Scientist: How does a small protein grip a surface where charged side chains, which favor water, lie beside exposed tryptophans? That is the problem posed by this ParB/Sulfiredoxin domain-containing protein from Candidatus Poseidoniales.

The target is: MGIDAYMMSNLPPINNSELFSNGDMEWSLINIDILLPHEETIPTRLQEMREKLVKQGFFHKPILIDKTTKTILDGHHKYRASIELNLNLIPVIEVEYLNNDNIKLELWPWSDFSNVTKQDVLLWAQSHRLYPPKTTRHTVDFLIPRIRIPLADLANSITI

Our first template, a 74-residue minibinder, is: VLKFDLSSFSLSSRDFIEDFDKVYQASKSGKSSFLSDLGFDVSKVENDPYGEDDEKYNKMMEKIYKLMLKAAKQ

Here is the predicted structure of the unmutated complex.
Amino acid sequence: MGIDAYMMSNLPPINNSELFSNGDMEWSLINIDILLPHEETIPTRLQEMREKLVKQGFFHKPILIDKTTKTILDGHHKYRASIELNLNLIPVIEVEYLNNDNIKLELWPWSDFSNVTKQDVLLWAQSHRLYPPKTTRHTVDFLIPRIRIPLADLANSITI
Amino acid sequence: VLKFDLSSFSLSSRDFIEDFDKVYQASKSGKSSFLSDLGFDVSKVENDPYGEDDEKYNKMMEKIYKLMLKAAKQ
């Protein structure tokens, strides 16, 4: 018994019947191998993230990516933890990053970078360069849906 | 072991992240009172049932950063 049909219709996101959390925000499952990170992770936090995922056994919140380039905008620790757990799929929210006022890019106050633009983030990812951990801060003005996807279903997908 | 010298507070994000993580891990394991001496409630770094996203981690990190800055001005 894989993913329940009402929880996991293919690409259309499951709204969880929580109207407030999902009116305009769809999520999907994507092949983790096509994603491009732009930021390093903190090794101890990565270990904590991996252990929490294993303990809870579910993926509860999609990560945020740019639709066009597949660049990870938010969720790098969860992305890396998913790779270490040998997951084949990861739940994502895809957005049009460059043309989207609903997604704000800021720098954390401890960052020694300045004037990082959304275009810079994408170019670094496409050049396989990583910012130091916790450099960029992406915030959104929409609600991220809560999901409940068993890790086993993310490891056992798919298709060929 | 974590006598954190705030007068030499990190000049780069990588150095700050490493110093923060050392202090955070030492406090979490009970090997340092540095964060509690700054007034941070270390019980907030115990089990986090929502730890698969970084929201609570980032808020804790930002709060500790502000406490360290405030202490460095003394």
């Amino acid at each position: 018994m894989g993913i329940d049909a009402y929880m996991m219709s293919n690409l259309p996101p499951i709204n969880n019947s929580e109207l407030f959390s999902n009116g305009d925000m769809e999520w999907s499952l994507i092949n983790i191998d096509i994603l491009l990170p732009h930021e390093e992770t903190i090794p101890t936090r990565l270990q904590e993230m991996r252990e929490k995922l294993v303990k809870q056994g579910f993926f509860h919140k999609p990560i945020l990516i740019d639709k066009t380039t597949k660049t990870i905008l938010d969720g790098h620790h969860k992305y890396r933890a998913s790779i270490e757990l040998n997951l084949n799929l990861i739940p994502v929210i895809e957005v049009e990053y460059l043309n989207n006022d609903n997604i704000k890019l800021e720098l954390w106050p401890w960052s020694d970078f300045s004037n990082v633009t959304k275009q810079d983030v994408l170019l670094w990812a496409q050049s396989h360069r990583l910012y130091p951990p916790k450099t960029t801060r992406h915030t959104v003005d929409f609600l991220i849906p809560r999901i409940r996807i068993p890790l086993a279903d993310l490891a056992n997908s798919i298709t060929i | 072991v974590l006598k954190f010298d705030l007068s030499s507070f990190s000049l780069s994000s990588r150095d700050f992240i490493e110093d923060f993580d050392k202090v955070y891990q030492a406090s979490k394991s009970g090997k340092s009172s540095f964060l509690s001496d700054l007034g941070f409630d270390v019980s907030k770094v115990e089990n986090d049932p929502y730890g698969e996203d970084d929201e609570k981690y980032n808020k804790m990190m930002e709060k500790i950063y502000k406490l360290m800055l405030k202490a460095a001005k003394q």

Colleague: Every structure and outcome here is a model's prediction, plausible but unverified by measurement. The binder meets the target with its first and fourth helices and nearby loops.

Scientist: Would a variant with R14Y, E52V and Y65I bind better or worse than the template?

Colleague: Worse, by prediction. In the first helix, Tyr14 trades a salt bridge with target Glu40 for a hydrogen bond and proline contacts. Loop residue Val52 finds greasy contacts but gives up bonds to target Gln56, His60, Lys61 and Lys78. In the fourth helix, Ile65 loses target Pro109. The polar losses may add up.

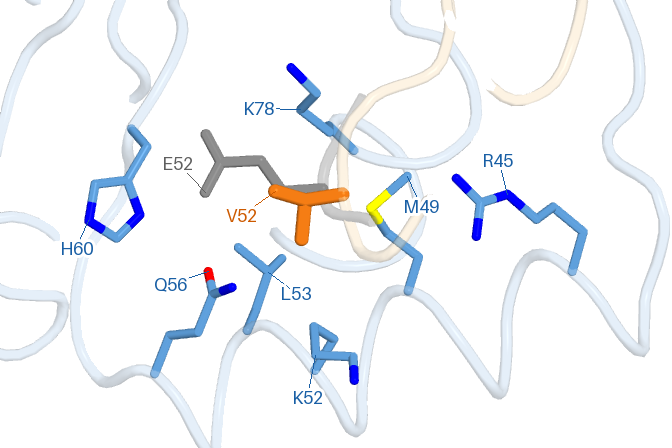
E52V near target Gln56, His60 and Lys78, with the old side chain gray, the new one orange and target residues blue. The close-ups each come from a single predicted structure, whose polar contacts are dashed; only those that persist from model to model count as bonds in the text.

Scientist: With D54V and N58D, does the binder become less sticky?

Colleague: Yes, far less in the prediction, with no dependable docking. In the template's fourth helix, Asp54 pairs with target Arg45 and Lys134, while Asn58 hydrogen-bonds to that lysine. Valine cannot satisfy those charges, a possible cause, though the changes aren't separated.

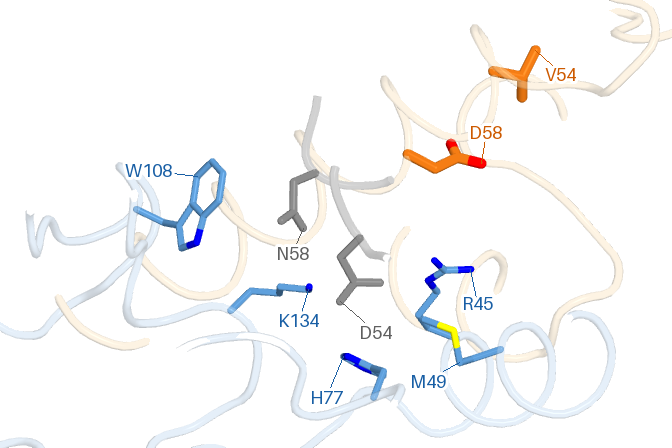
D54V and N58D laid onto the template's pose, near target Arg45, Trp108 and Lys134.

Scientist: With S12E, D21K and M61F, is binding tightened or loosened?

Colleague: Greatly loosened, by the look of the model, which cannot place the binder reliably. Ser12 only grazes the target, but Asp21 hydrogen-bonds to target Thr44, and Met61 lies against target Trp110 and Lys134. A reversed charge or a rigid ring could disturb that fit.

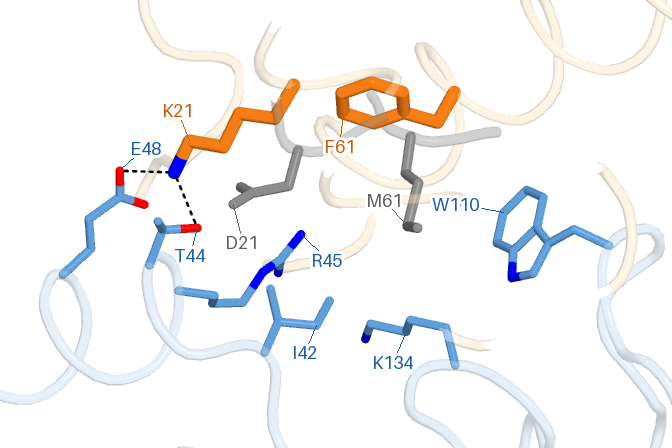
D21K and M61F near target Thr44, Trp110 and Lys134.

Scientist: Consider D48A with E62I. Does it raise, lower or preserve binding?

Colleague: It is predicted to preserve it, and the template stays. The binder loses salt bridges to target Lys52 and Arg137, but Ile62 still touches target Trp108 and Trp110. The pose shifts and binder Asp53 picks up salt bridges, perhaps compensating.

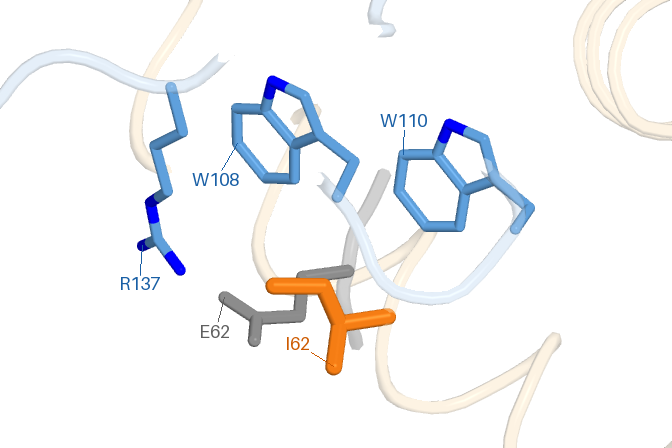
E62I beside target Trp108, Trp110 and Arg137.

Scientist: Explain what I17V, Y24N and N58W do to binding.

Colleague: They severely impair predicted binding. Val17 keeps isoleucine's partners, and position 24 has little contact to lose. Trp58 reaches more hydrophobic surface but drops the hydrogen bond to target Lys134, while binder Glu52 loses bonds too. The bulky ring may unsettle the polar contacts.

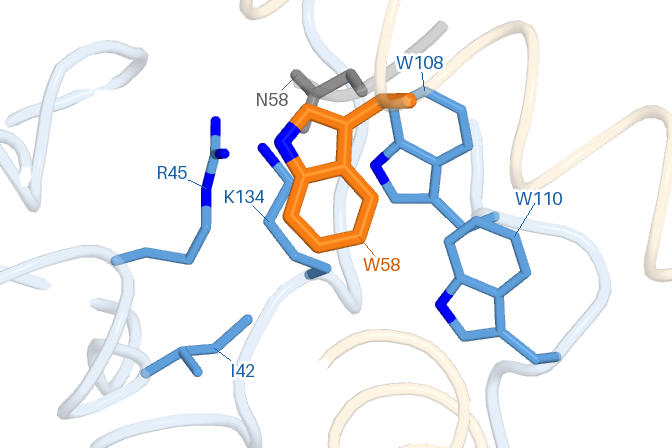
N58W among target Ile42, Trp108, Trp110 and Lys134.

Scientist: Say we engineered in R14H, D54A and M61H. Gain, loss or no real change?

Colleague: A large predicted loss, with no trustworthy binding arrangement. The changes remove the side chains that pair with target Glu40, Arg45 and Lys134, and put a polar ring where methionine meets target Trp110. Any could contribute.

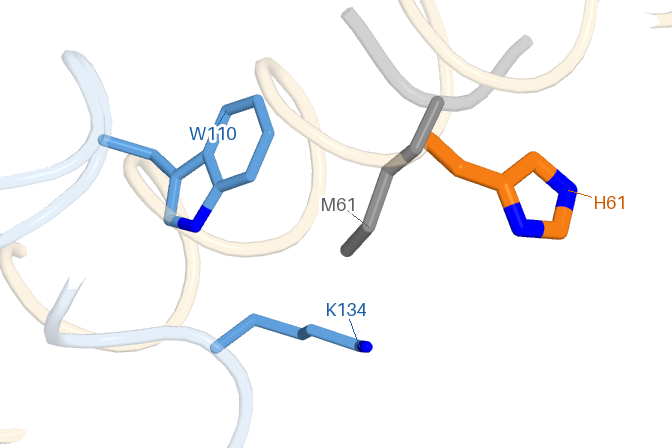
M61H laid onto the template's pose, beside target Trp110 and Lys134.

Scientist: Would S12K with N58D bind better or worse?

Colleague: Better, the model says, so both enter the template. Loop residue Lys12 hydrogen-bonds to the backbone of target Pro109 and Ser111, beyond serine's reach. Asp58 turns a hydrogen bond with target Lys134 into a salt bridge. Either may help, and D54V now looks the likelier cause of the earlier collapse.

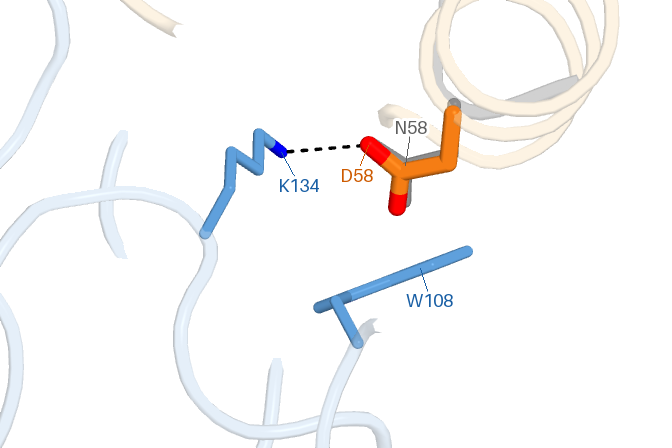
N58D beside target Trp108 and Lys134.

Scientist: Do I17V, V23P and E52Q make the binder less sticky?

Colleague: Yes, much less as predicted, and its placement becomes uncertain. Val17 trims a hydrophobic contact, and Gln52 removes the charge facing target Lys78. Position 23 has no stable target contact, but proline lacks the backbone hydrogen a helix needs, so it may distort the first helix.

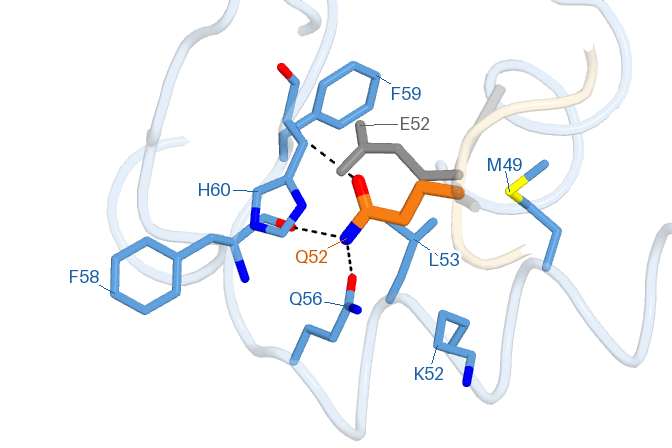
E52Q near target Leu53, Gln56 and His60.

Scientist: With S13G, Y50D and E52Q, is binding tightened or loosened?

Colleague: Tightened, going by the model, and all three are carried forward. Gly13 loses target Asp112 but keeps its backbone bond to target Trp110. Loop residue Asp50 pairs with target Arg146, where tyrosine had no steady partner. Gln52 loses its salt bridge but, able to both donate and accept, hydrogen-bonds to target Gln56 and the backbone of Phe58 and His60. The credit can't be divided.

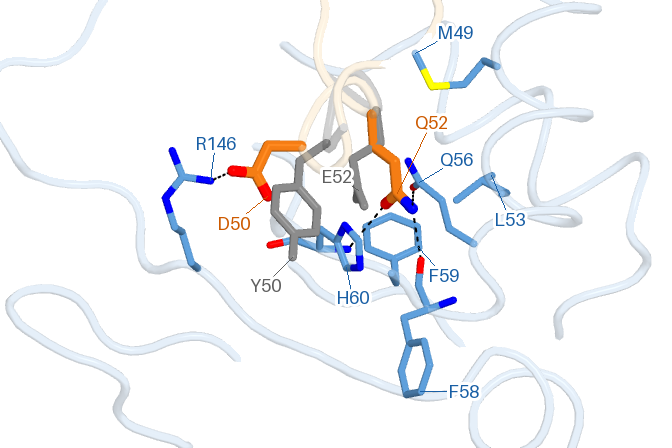
E52Q and Y50D near target Gln56, Phe58, His60 and Arg146.

Scientist: Consider D48N with Y57H. Is binding raised, lowered or preserved?

Colleague: Preserved, in the prediction, so neither is kept. Binder Asp48 is by now peripheral. In the fourth helix, the smaller His57 keeps target Arg45 but loses Ile42 and Lys134. A new salt bridge from binder Glu46 to that arginine may offset this.

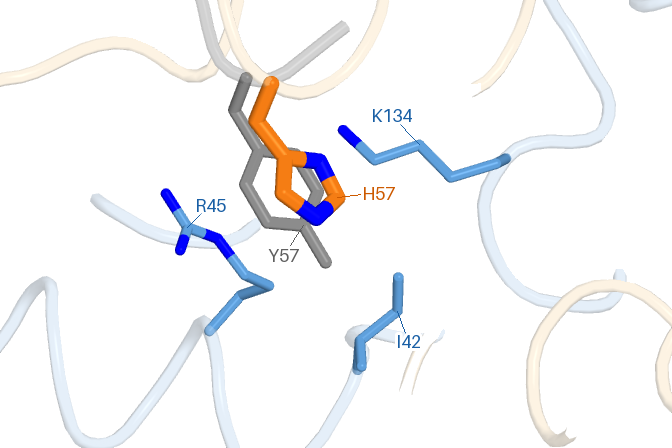
Y57H near target Ile42, Arg45 and Lys134.

Scientist: What do R14Y, E46D and M61D do to binding?

Colleague: They are predicted to impair it badly. Tyr14 forfeits the salt bridge to target Glu40, while Asp46 gains one to target Lys52. Asp61 pairs with target Arg45 and Lys134, but binder Asp54 loses those same partners. The new acid seems to displace existing bonds while bringing charge against target Trp110.

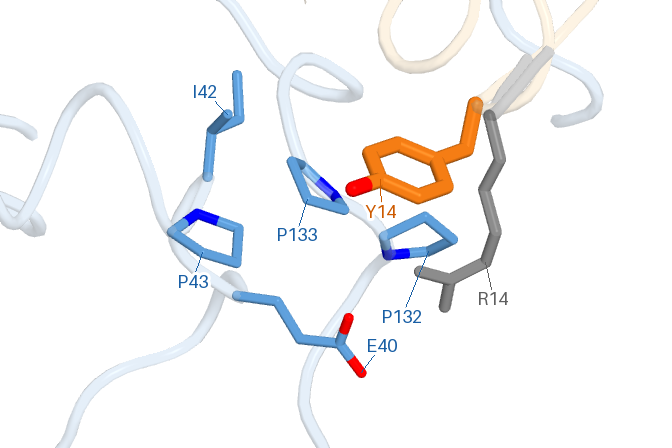
R14Y near target Glu40, Pro132 and Pro133.

Scientist: Say we made K12R, Q52L and Y65H. Gain, loss or no real change?

Colleague: No real change is predicted, and the template stands. Arg12 swaps a backbone bond for a salt bridge with target Asp112. Leu52 exchanges hydrogen bonds for contact with target Met49, Lys52 and Leu53, so that spot apparently accepts a hydrophobic side chain too. His65 stays against target Pro109 and Trp110, without tyrosine's hydrogen bond.

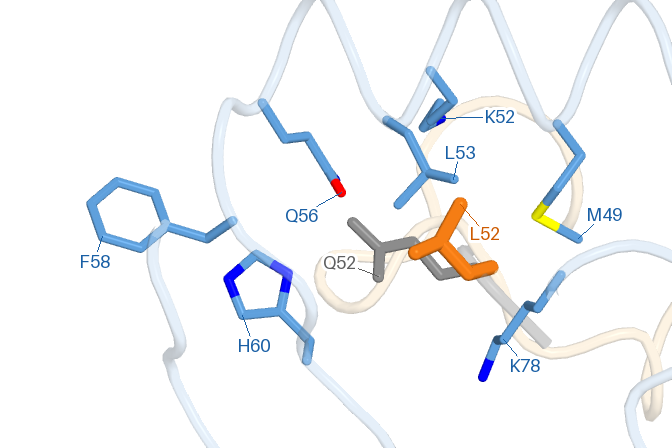
Q52L near target Met49, Lys52, Leu53 and Gln56.

Scientist: Would G51A with D54Q bind better or worse?

Colleague: Neither; it is predicted about the same, and isn't adopted. Ala51 rests against target Lys52, and its backbone bond moves to target Arg45. Gln54 loses aspartate's salt bridges but hydrogen-bonds to that arginine, which valine and alanine side chains cannot do. Polarity at 54 may matter more than charge.

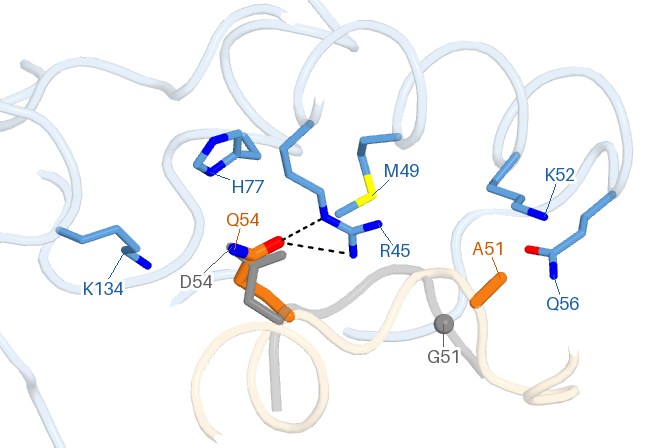
D54Q and G51A near target Arg45, Lys52 and Lys134.

Scientist: With I17V, D53S and I64F, is the binder less sticky?

Colleague: No, it is predicted stickier, and this becomes the template. Val17 still meets target Ile42, Trp110 and Lys134. Ser53 gives up a salt bridge to target Lys61, and Phe64 has no lasting target contact. Binder Asp21 gains target Ile42, and binder Glu46 pairs with target Arg45, but the contacts don't clearly explain the gain. With I17V and E52Q both accepted, V23P looks responsible for their earlier failure.

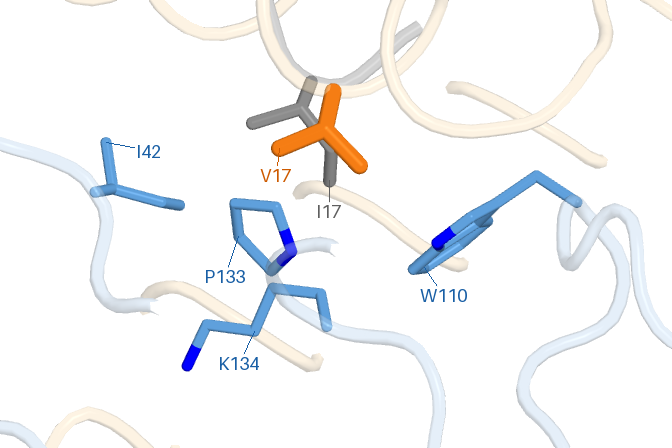
I17V beside target Ile42, Trp110 and Lys134.

Scientist: Do S33T, G51P and M60L tighten or loosen binding?

Colleague: Seemingly neither, in the model, so we keep the template. Binder positions 33 and 60 stay clear of the target. Pro51, in a loop, touches target Gln56 and makes a backbone bond to target Lys52, while binder Gln52 loses its bond to target Lys78, perhaps an even trade.

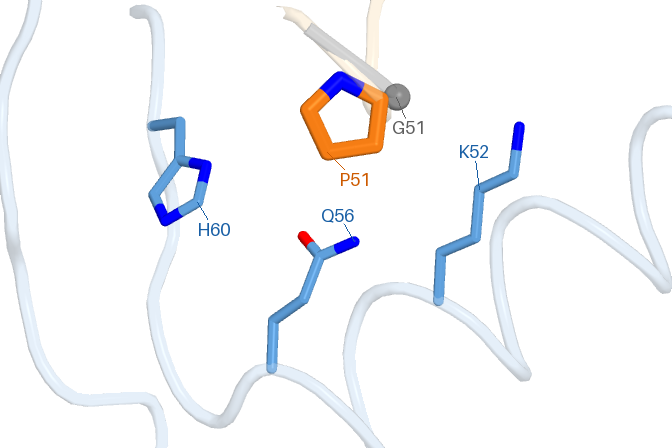
G51P near target Lys52, Gln56 and His60.

Scientist: Consider D5N, K31E and G51P. Do they raise, lower or preserve binding?

Colleague: They preserve predicted binding and are left out. Loop positions 5 and 31 have no steady target partners, and Pro51 repeats its contacts. Binder Asp50 loses target Arg146 at no evident cost, suggesting that salt bridge is dispensable.

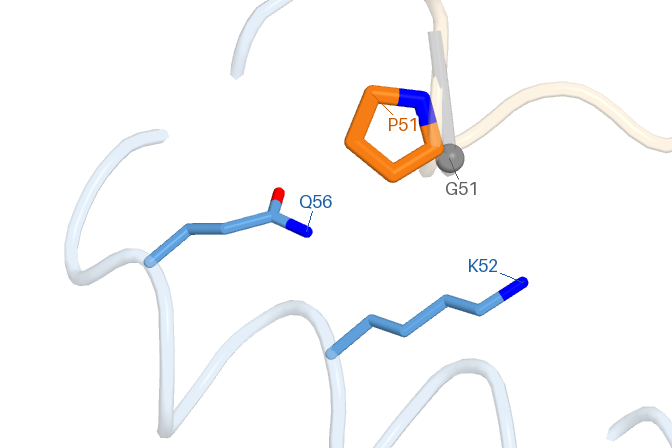
G51P beside target Lys52 and Gln56.

Scientist: Explain what K3N, K31E and K56A do.

Colleague: They leave predicted binding unchanged, and the template too. None of these binder lysines, or their replacements, holds onto the target. Making the binder more negative away from the interface seems to offer little.

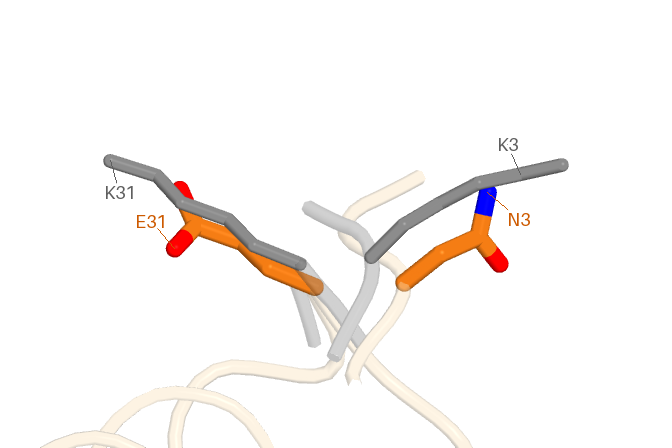
K3N and K31E, with no target residue close enough to draw.

Scientist: Suppose we introduce F16Y, D50A and Y65F. Gain or loss?

Colleague: No real change in the prediction, so none is kept. The rings at 16 and 65 still meet target Trp110, apparently indifferent to a hydroxyl, although Phe65 cannot hydrogen-bond to target Pro109. Ala50 gives up salt bridges to target Lys61 and Arg146, again suggesting they are optional.

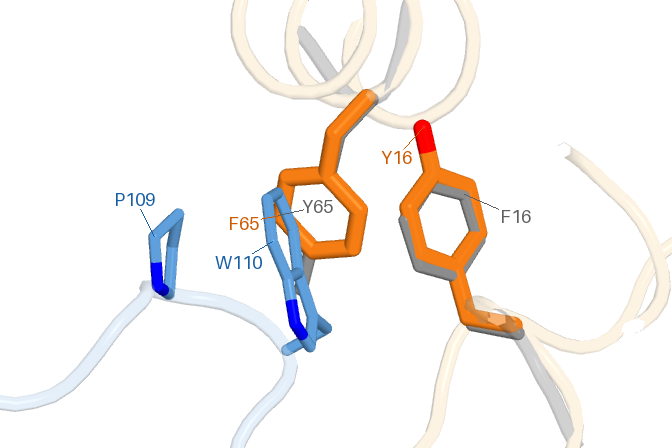
Y65F and F16Y beside target Pro109 and Trp110.

Scientist: Would D54E, D58E and Y65L bind better or worse than the template?

Colleague: About the same, as predicted, so the template holds. Both longer acids still pair with target Lys134, and Glu54 keeps target Arg45, so this patch seems to tolerate extra length. Leu65 retains target Pro109 but loses Trp110.

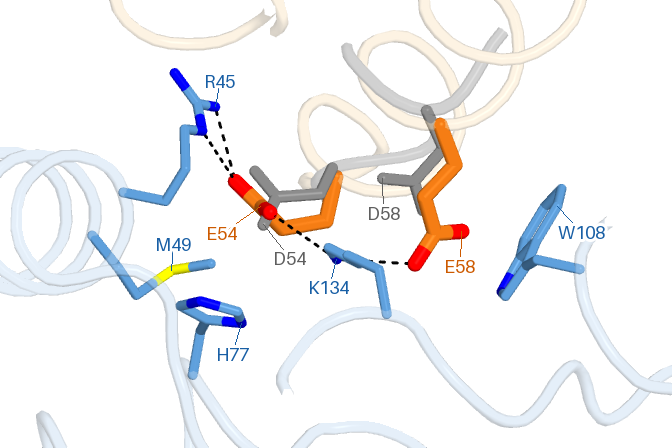
D54E and D58E near target Arg45, Trp108 and Lys134.

Scientist: Which design is best overall?

Colleague: The template carrying S12K, S13G, I17V, Y50D, E52Q, D53S, N58D and I64F. It is predicted to bind far better than the start, with a confidently modelled interface.

Its sequence is: VLKFDLSSFSLKGRDFVEDFDKVYQASKSGKSSFLSDLGFDVSKVENDPDGQSDEKYDKMMEKFYKLMLKAAKQ

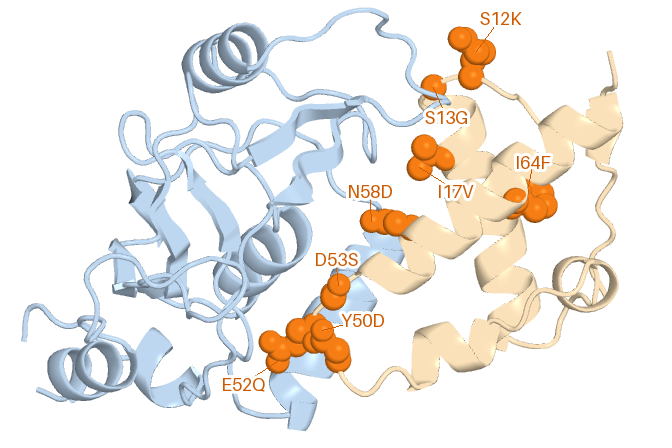
The final complex, with the target pale blue, the binder pale orange and side chains that differ from the start as orange spheres.

Scientist: So what does this target want from a binder?

Colleague: The predictions favor hydrophobic cover for its tryptophans, with polar partners for the charges alongside. Binder Phe16, Val17, Met61 and Tyr65 gather around target Trp110, and Tyr57 covers target Ile42 and Arg45. Acids at binder 54 and 58 suit target Arg45 and Lys134, with glutamine tolerated at 54. Binder Arg14 meets target Glu40, Asp21 bonds to target Thr44, and Gln52 bonds around target Gln56 and His60. Binder positions 52 and 65 allow some variety, and the salt bridges from 50 and 62 appear optional.

The predictions argue against valine or alanine at binder 54, tryptophan at 58, proline within the first helix, and replacing Arg14 or Met61. Each of those changes appears only alongside others, so these warnings remain inferences.